# Design review: a minibinder against a Flavobacteriaceae histidine kinase

The target is a histidine kinase from Flavobacteriaceae, possibly a single domain of it.

Target sequence: MTDLTIFYTDDDEDDLNIFTDAVESIPEKIQLLTYTGGEKLLDAIYNPPPTPHMVFLDLNMPGKNGFDVLSELRNSGENNIPVIIFSTSSEPGIIEKCRFLGANLFITKPILMKDIVKSIQHALAINWKEFVPNSNNFVYKA

Starting binder sequence: GPSSADYKQMILAVFAKIAALEDLIADPSTSDGDRESYRRQIDALMAELDRLAQLLEAQKAREAAQ

Co-folded model of the target and the binder:
């Protein structure tokens, strides 16, 4: 039985802790690795093991921000790792920029723990090999 | 003519214009009339993104054939 591996990067320690608690409440066995910066996330991706099954990525980080990370991942050769943007932003321009840069899903960060759990479960239920982002399915809000 | 890299830069510049307008719309001091005008400008910029995306796709195909 292969455990699912999720990487999550966010410079906000409270958001990292809340996300960790949400993952622990999910019955599936998940290996969660958290990173406080985009450089550390990229280093982890380029130096497996483990290899993530999906990446949750905050946009607003100091130094290498989420747009920079996303662009680098997609420009570094073939990389089919699903990238889920996990952000408080809801502006249409930001959302479309993420889709243009190659994000697979955009999740508006919820306030309540139960909605964070729903958001993670939504991403877990997607068959990423068949999922093609479009204007109707790109954004998830719990 | 423009390269695929040139089209990507044009698209990113349009995203920057949209972001600035979105900031103005979010400003509580912006009048309802100005907010409506900014939304129309964003709509026009979104249409320009669609056109530039088509041009980028065509240019990428030409470069791959070379």

All structures and binding effects described here are computed predictions, not experimental measurements.

## The binder's first helix

The first mutant carries F15V, and the predicted verdict is a loss against the starting design. The mutation replaces a large aromatic ring in the binder's helix 1 with a small, branched side chain. Neither design settles into a reliable position on the target, so there are no contacts to explain the difference. The starting design remains the incumbent, the best design so far.

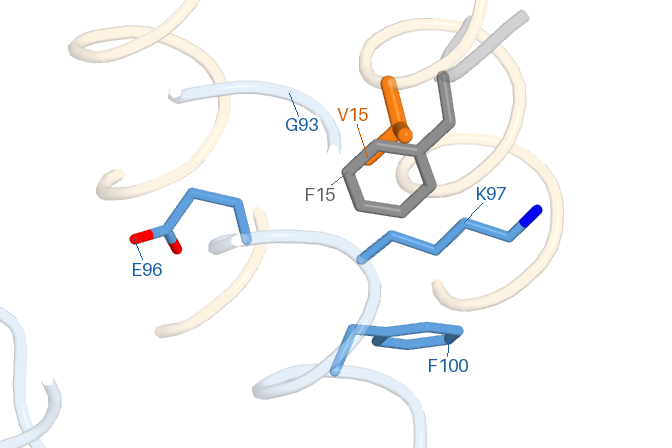
Binder mutation F15V, with the old side chain in gray, the new one in orange, and target residues G93, E96, K97 and F100 in blue. Each close-up shows one of several predicted models, with close polar atoms joined by dashes; the text counts only contacts that most of the models share.

K8L, applied to the starting design, yields a binder predicted to be tighter. The complex now has a well-defined pose, in which the new leucine on helix 1 rests against target F100. A plausible reading is that leucine offers this ring a better nonpolar partner than a flexible, charged lysine does. K8L is carried forward.

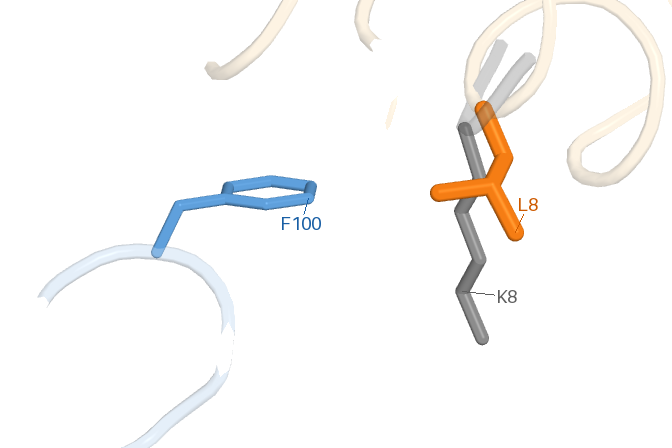
Binder mutation K8L, shown with target F100.

The predicted binding outcome for F15I, compared with the new incumbent, is a large loss. Binder F15 lies against E96, K97 and F100 on a target helix, where its ring can cover both an aromatic neighbor and the nonpolar stems of two charged residues. With isoleucine, the binder can no longer be placed reliably. Valine and isoleucine both fall short, which suggests that hydrophobicity is not enough without the ring's reach and flat face. F15 stays.

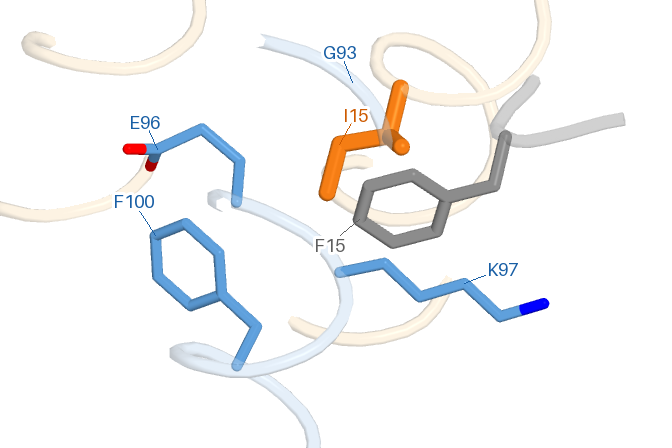
Binder mutation F15I, shown with target G93, E96, K97 and F100.

## The nonpolar face of both helices

As a result of L12F+M46L+L49V, a great deal of predicted affinity is gained. On helix 1, L12 has no lasting contact with the target, whereas F12 reaches target F100 and L101. On helix 2, M46 touches target P92 and E96, while L46 keeps only the E96 contact. Position 49 makes no consistent contact before or after.

Binder D50 also ends up near target E96, a pairing of like charges that the design evidently tolerates. The added aromatic packing is an attractive explanation for the gain, but this mutant alone cannot divide the credit. All three mutations enter the incumbent.

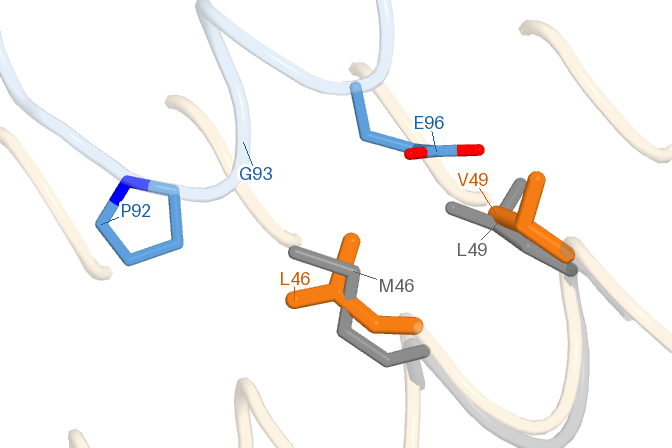
Binder mutations M46L and L49V, shown with target P92, G93 and E96.

What I11F does to modelled binding is weaken it sharply. I11, on helix 1, sits against target F100, and the mutant has no dependable pose. Binder L8, F12 and F15 already gather around the same ring, so there may be no room for another bulky aromatic. The incumbent keeps I11.

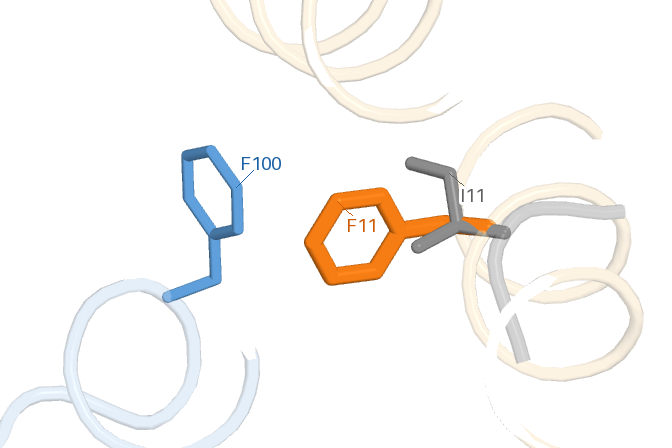
Binder mutation I11F, shown with target F100.

Next comes F15L+I18T+E22I, and the predicted verdict is a heavy loss. In the incumbent, F15 covers target E96, K97 and F100, and I18 grazes target G93. Binder E22 lies against target E91, despite their shared charge, and hydrogen bonds to the backbone of target G93. The mutant's placement is too uncertain to assign contacts. Removing either the ring or the hydrogen-bonding group could be costly, but these three helix 1 mutations cannot be separated here. None is kept.

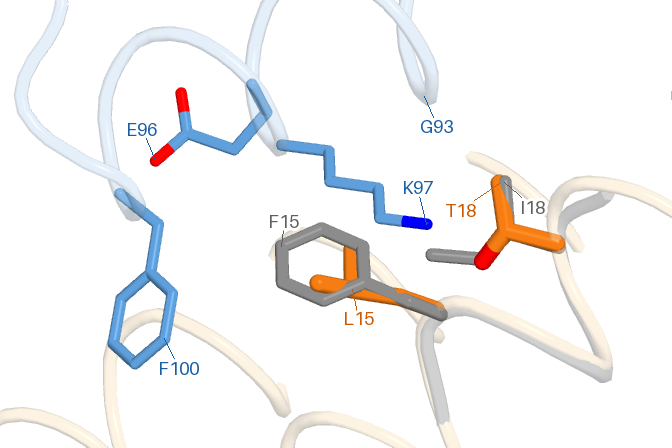
Binder mutations F15L and I18T, with the mutant laid onto the earlier design's pose beside target G93, E96, K97 and F100.

F12V, applied to the incumbent, yields a binder predicted to be looser. The phenylalanine contacts target F100 and L101, while valine makes no persistent contact, much like the original leucine. Position 12 seems to need a large side chain to span the distance to the target. F12 is retained.

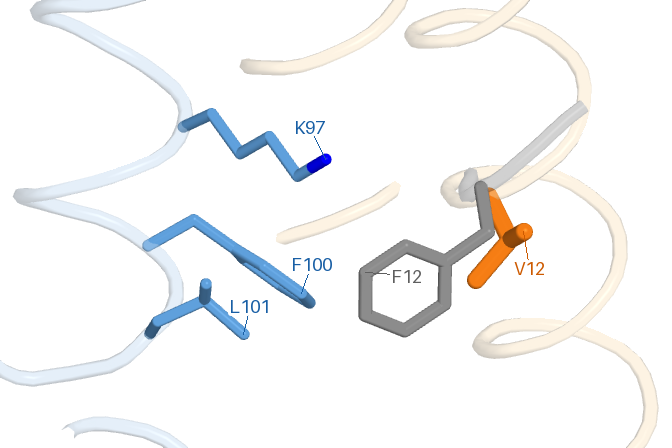
Binder mutation F12V, shown with target K97, F100 and L101.

For I11V+F12W+L46M, the computed outcome against the incumbent is a large loss. V11 still touches target F100. W12 keeps target L101 but trades F100 for K97, and M46 adds target P92 to its E96 contact. Elsewhere, binder D50 forms a salt bridge with target R99, and binder A53 meets target F100. These new contacts do not rescue the design. Shifting the position 12 ring off target F100 may hurt, but no single mutation can be blamed from this mutant, and all three are dropped.

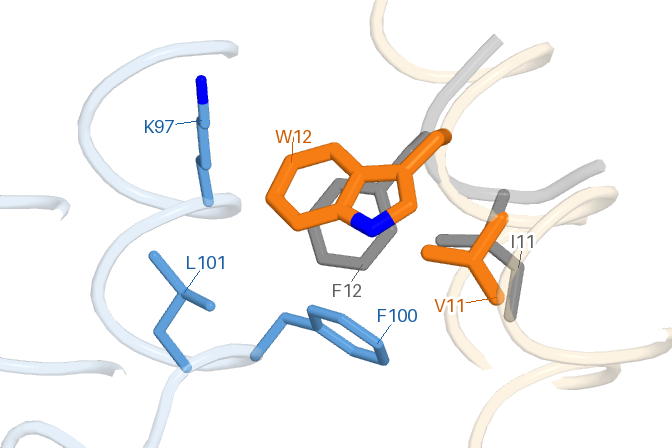
Binder mutations F12W and I11V, shown with target K97, F100 and L101.

As a result of L46M alone, much predicted affinity is lost. Leucine contacts target E96, and methionine contacts both P92 and E96, so the contacts do not explain the drop. Perhaps the compact leucine fits better between the binder's helices, or costs less to hold still. This reversion supports a real contribution from M46L to the earlier gain, and shows that L46M could be enough to account for the preceding loss. L46 stays.

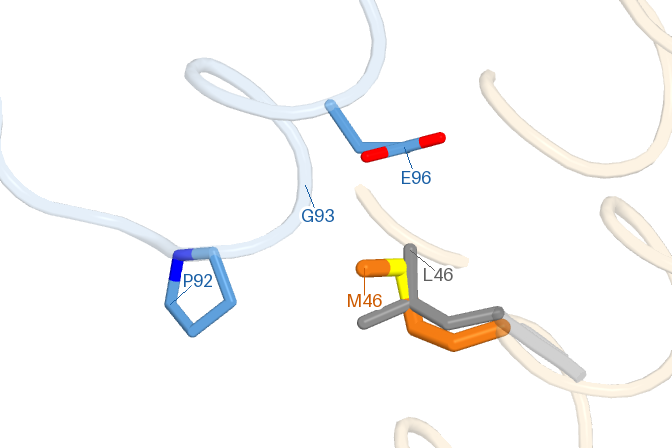
Binder mutation L46M, shown with target P92, G93 and E96.

## The polar contacts and the second helix

What E22K does to predicted binding is weaken it greatly. Binder E22 sits close to target E91, so a positive charge might look like the natural complement, yet the lysine mutant has no reliable pose. Glutamate can accept a hydrogen bond from the backbone of target G93, near the start of a helix where amide groups are exposed, and lysine's side chain cannot. That bond probably outweighs the nearby repulsion. E22 is kept.

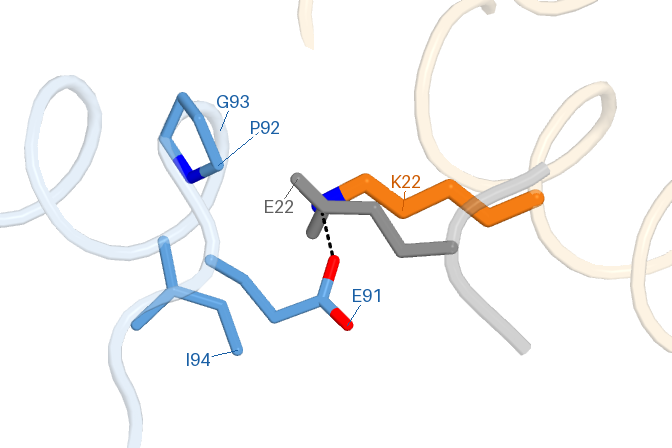
Binder mutation E22K, shown with target E91, P92, G93 and I94.

For A53E, the predicted verdict is a gain. Alanine at this helix 2 position only brushes target F100. Glutamate packs against that ring and forms a salt bridge with target R99. It also comes near the like-charged target E96, but the added packing and charge pairing appear to be worth that cost. A53E joins the incumbent.

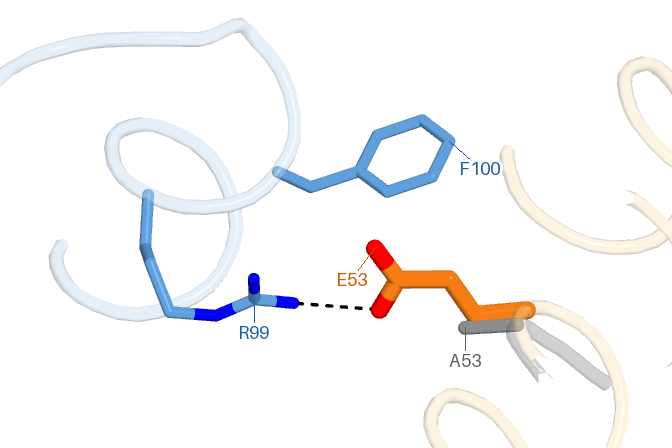
Binder mutation A53E, shown with target R99 and F100.

L56M, applied to this design, yields a binder predicted to be about equivalent to the incumbent. Both side chains rest on target F100 from helix 2. Unlike position 46, this site seems to accept either nonpolar shape. With no clear advantage to methionine, L56 remains.

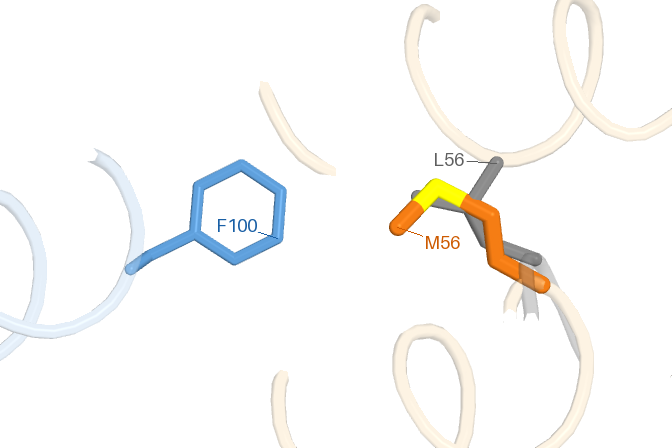
Binder mutation L56M, shown with target F100.

The modelled outcome for V49L, set against the incumbent, is a loss. Valine and leucine each make only glancing contact with target E96, so the interface offers no clear explanation. The effect may lie in how the binder's own helices pack. Because this mutation restores the starting residue, it suggests that L49V is useful in its own right. V49 stays.

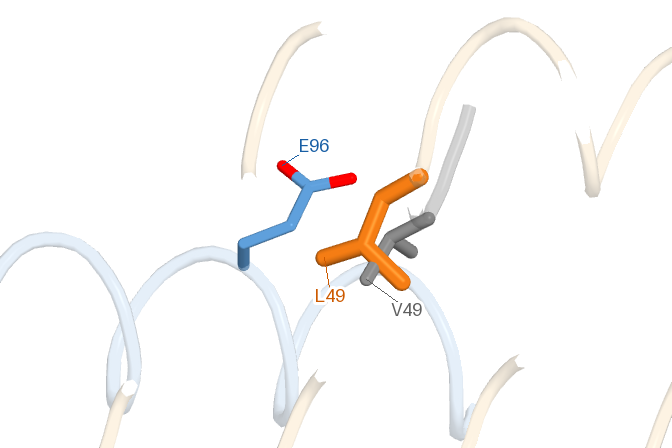
Binder mutation V49L, shown with target E96.

As a result of E22Y, predicted affinity falls steeply. Glutamate supplies packing against target E91 and the hydrogen bond to the target's G93 backbone, while the tyrosine mutant cannot be positioned with confidence. Tyrosine can form hydrogen bonds, but its bulky, neutral side chain is presumably a poor substitute for a carboxylate at this helix end. The incumbent is unchanged.

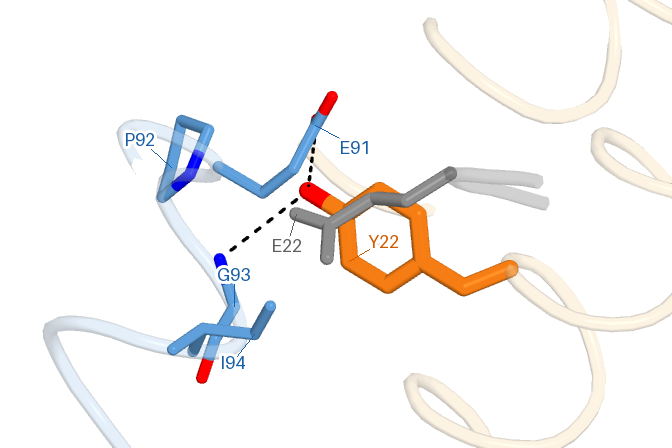
Binder mutation E22Y, shown with target E91, P92, G93 and I94.

What E53D does to computed binding is weaken it. Aspartate keeps the negative charge and the contact with target F100, but loses the salt bridge to target R99. It also escapes the close approach to target E96, which does not make up the difference. Being one methylene shorter, it probably cannot reach the arginine. E53 is retained.

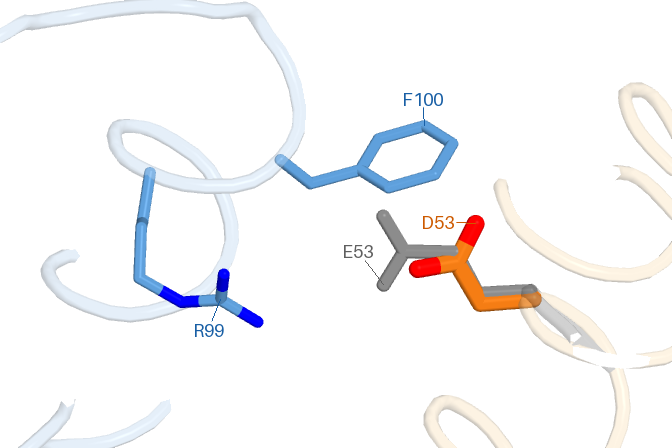
Binder mutation E53D, shown with target R99 and F100.

For E22I+V49F+E53A, the predicted verdict is a large loss. I22 lies against target E91 and I94 but gives up the hydrogen bond to G93. F49 packs against target F100, where valine only skims target E96. A53 has no stable contact, forfeiting both the salt bridge to target R99 and the packing on F100. Binder R39 gains a salt bridge with target E91. The new contacts seem not to repay the loss of both glutamates, although the individual effects are unresolved. None of these mutations is adopted.

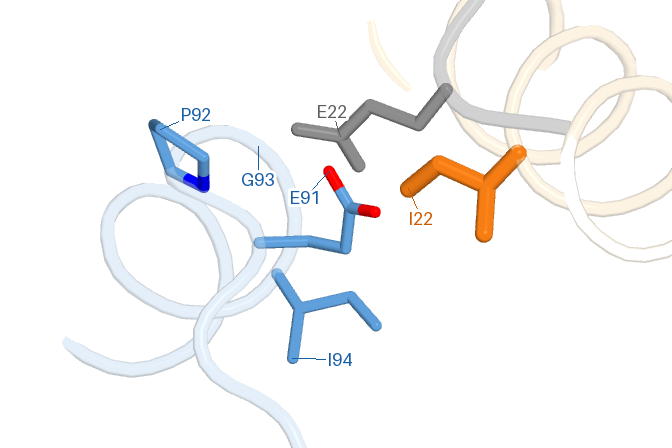
Binder mutation E22I, shown with target E91, P92, G93 and I94.

## The assembled interface

The best design overall is the starting binder with K8L+L12F+M46L+L49V+A53E. It is predicted to bind far better than the start, and its interface is modelled with confidence.

Final binder sequence: GPSSADYLQMIFAVFAKIAALEDLIADPSTSDGDRESYRRQIDALLAEVDRLEQLLEAQKAREAAQ

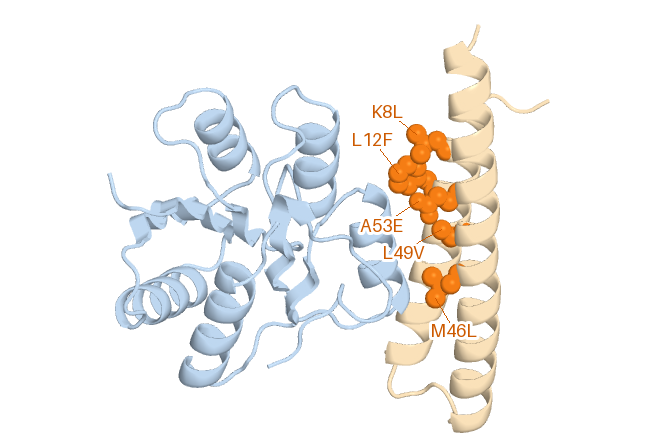
The whole final complex, with the target in pale blue, the binder in pale orange, and side chains that differ from the start as orange spheres.

## What this target wants from a binder

The predictions favor a nonpolar cluster around target F100, built from binder L8, I11, F12 and F15 on helix 1 and L56 on helix 2. Phenylalanine is preferred at position 12, where it also reaches target L101, and at position 15, where it also covers target E96 and K97. Aliphatic side chains suit the rest of the cluster, with methionine an even trade at position 56. Further along the interface, the models prefer leucine at binder position 46, against target E96, and valine at position 49, although contacts explain neither preference.

Two binder glutamates complete the favored interface: E22 hydrogen bonds to the backbone of target G93, and E53 pairs with target R99 while resting on F100.

The predictions argue against smaller aliphatic residues at binder positions 12 and 15, phenylalanine at 11, methionine at 46, leucine at 49 and a shorter acid at 53. They also disfavor every mutant tried that replaces binder E22, including the charge reversal that target E91 seems to invite.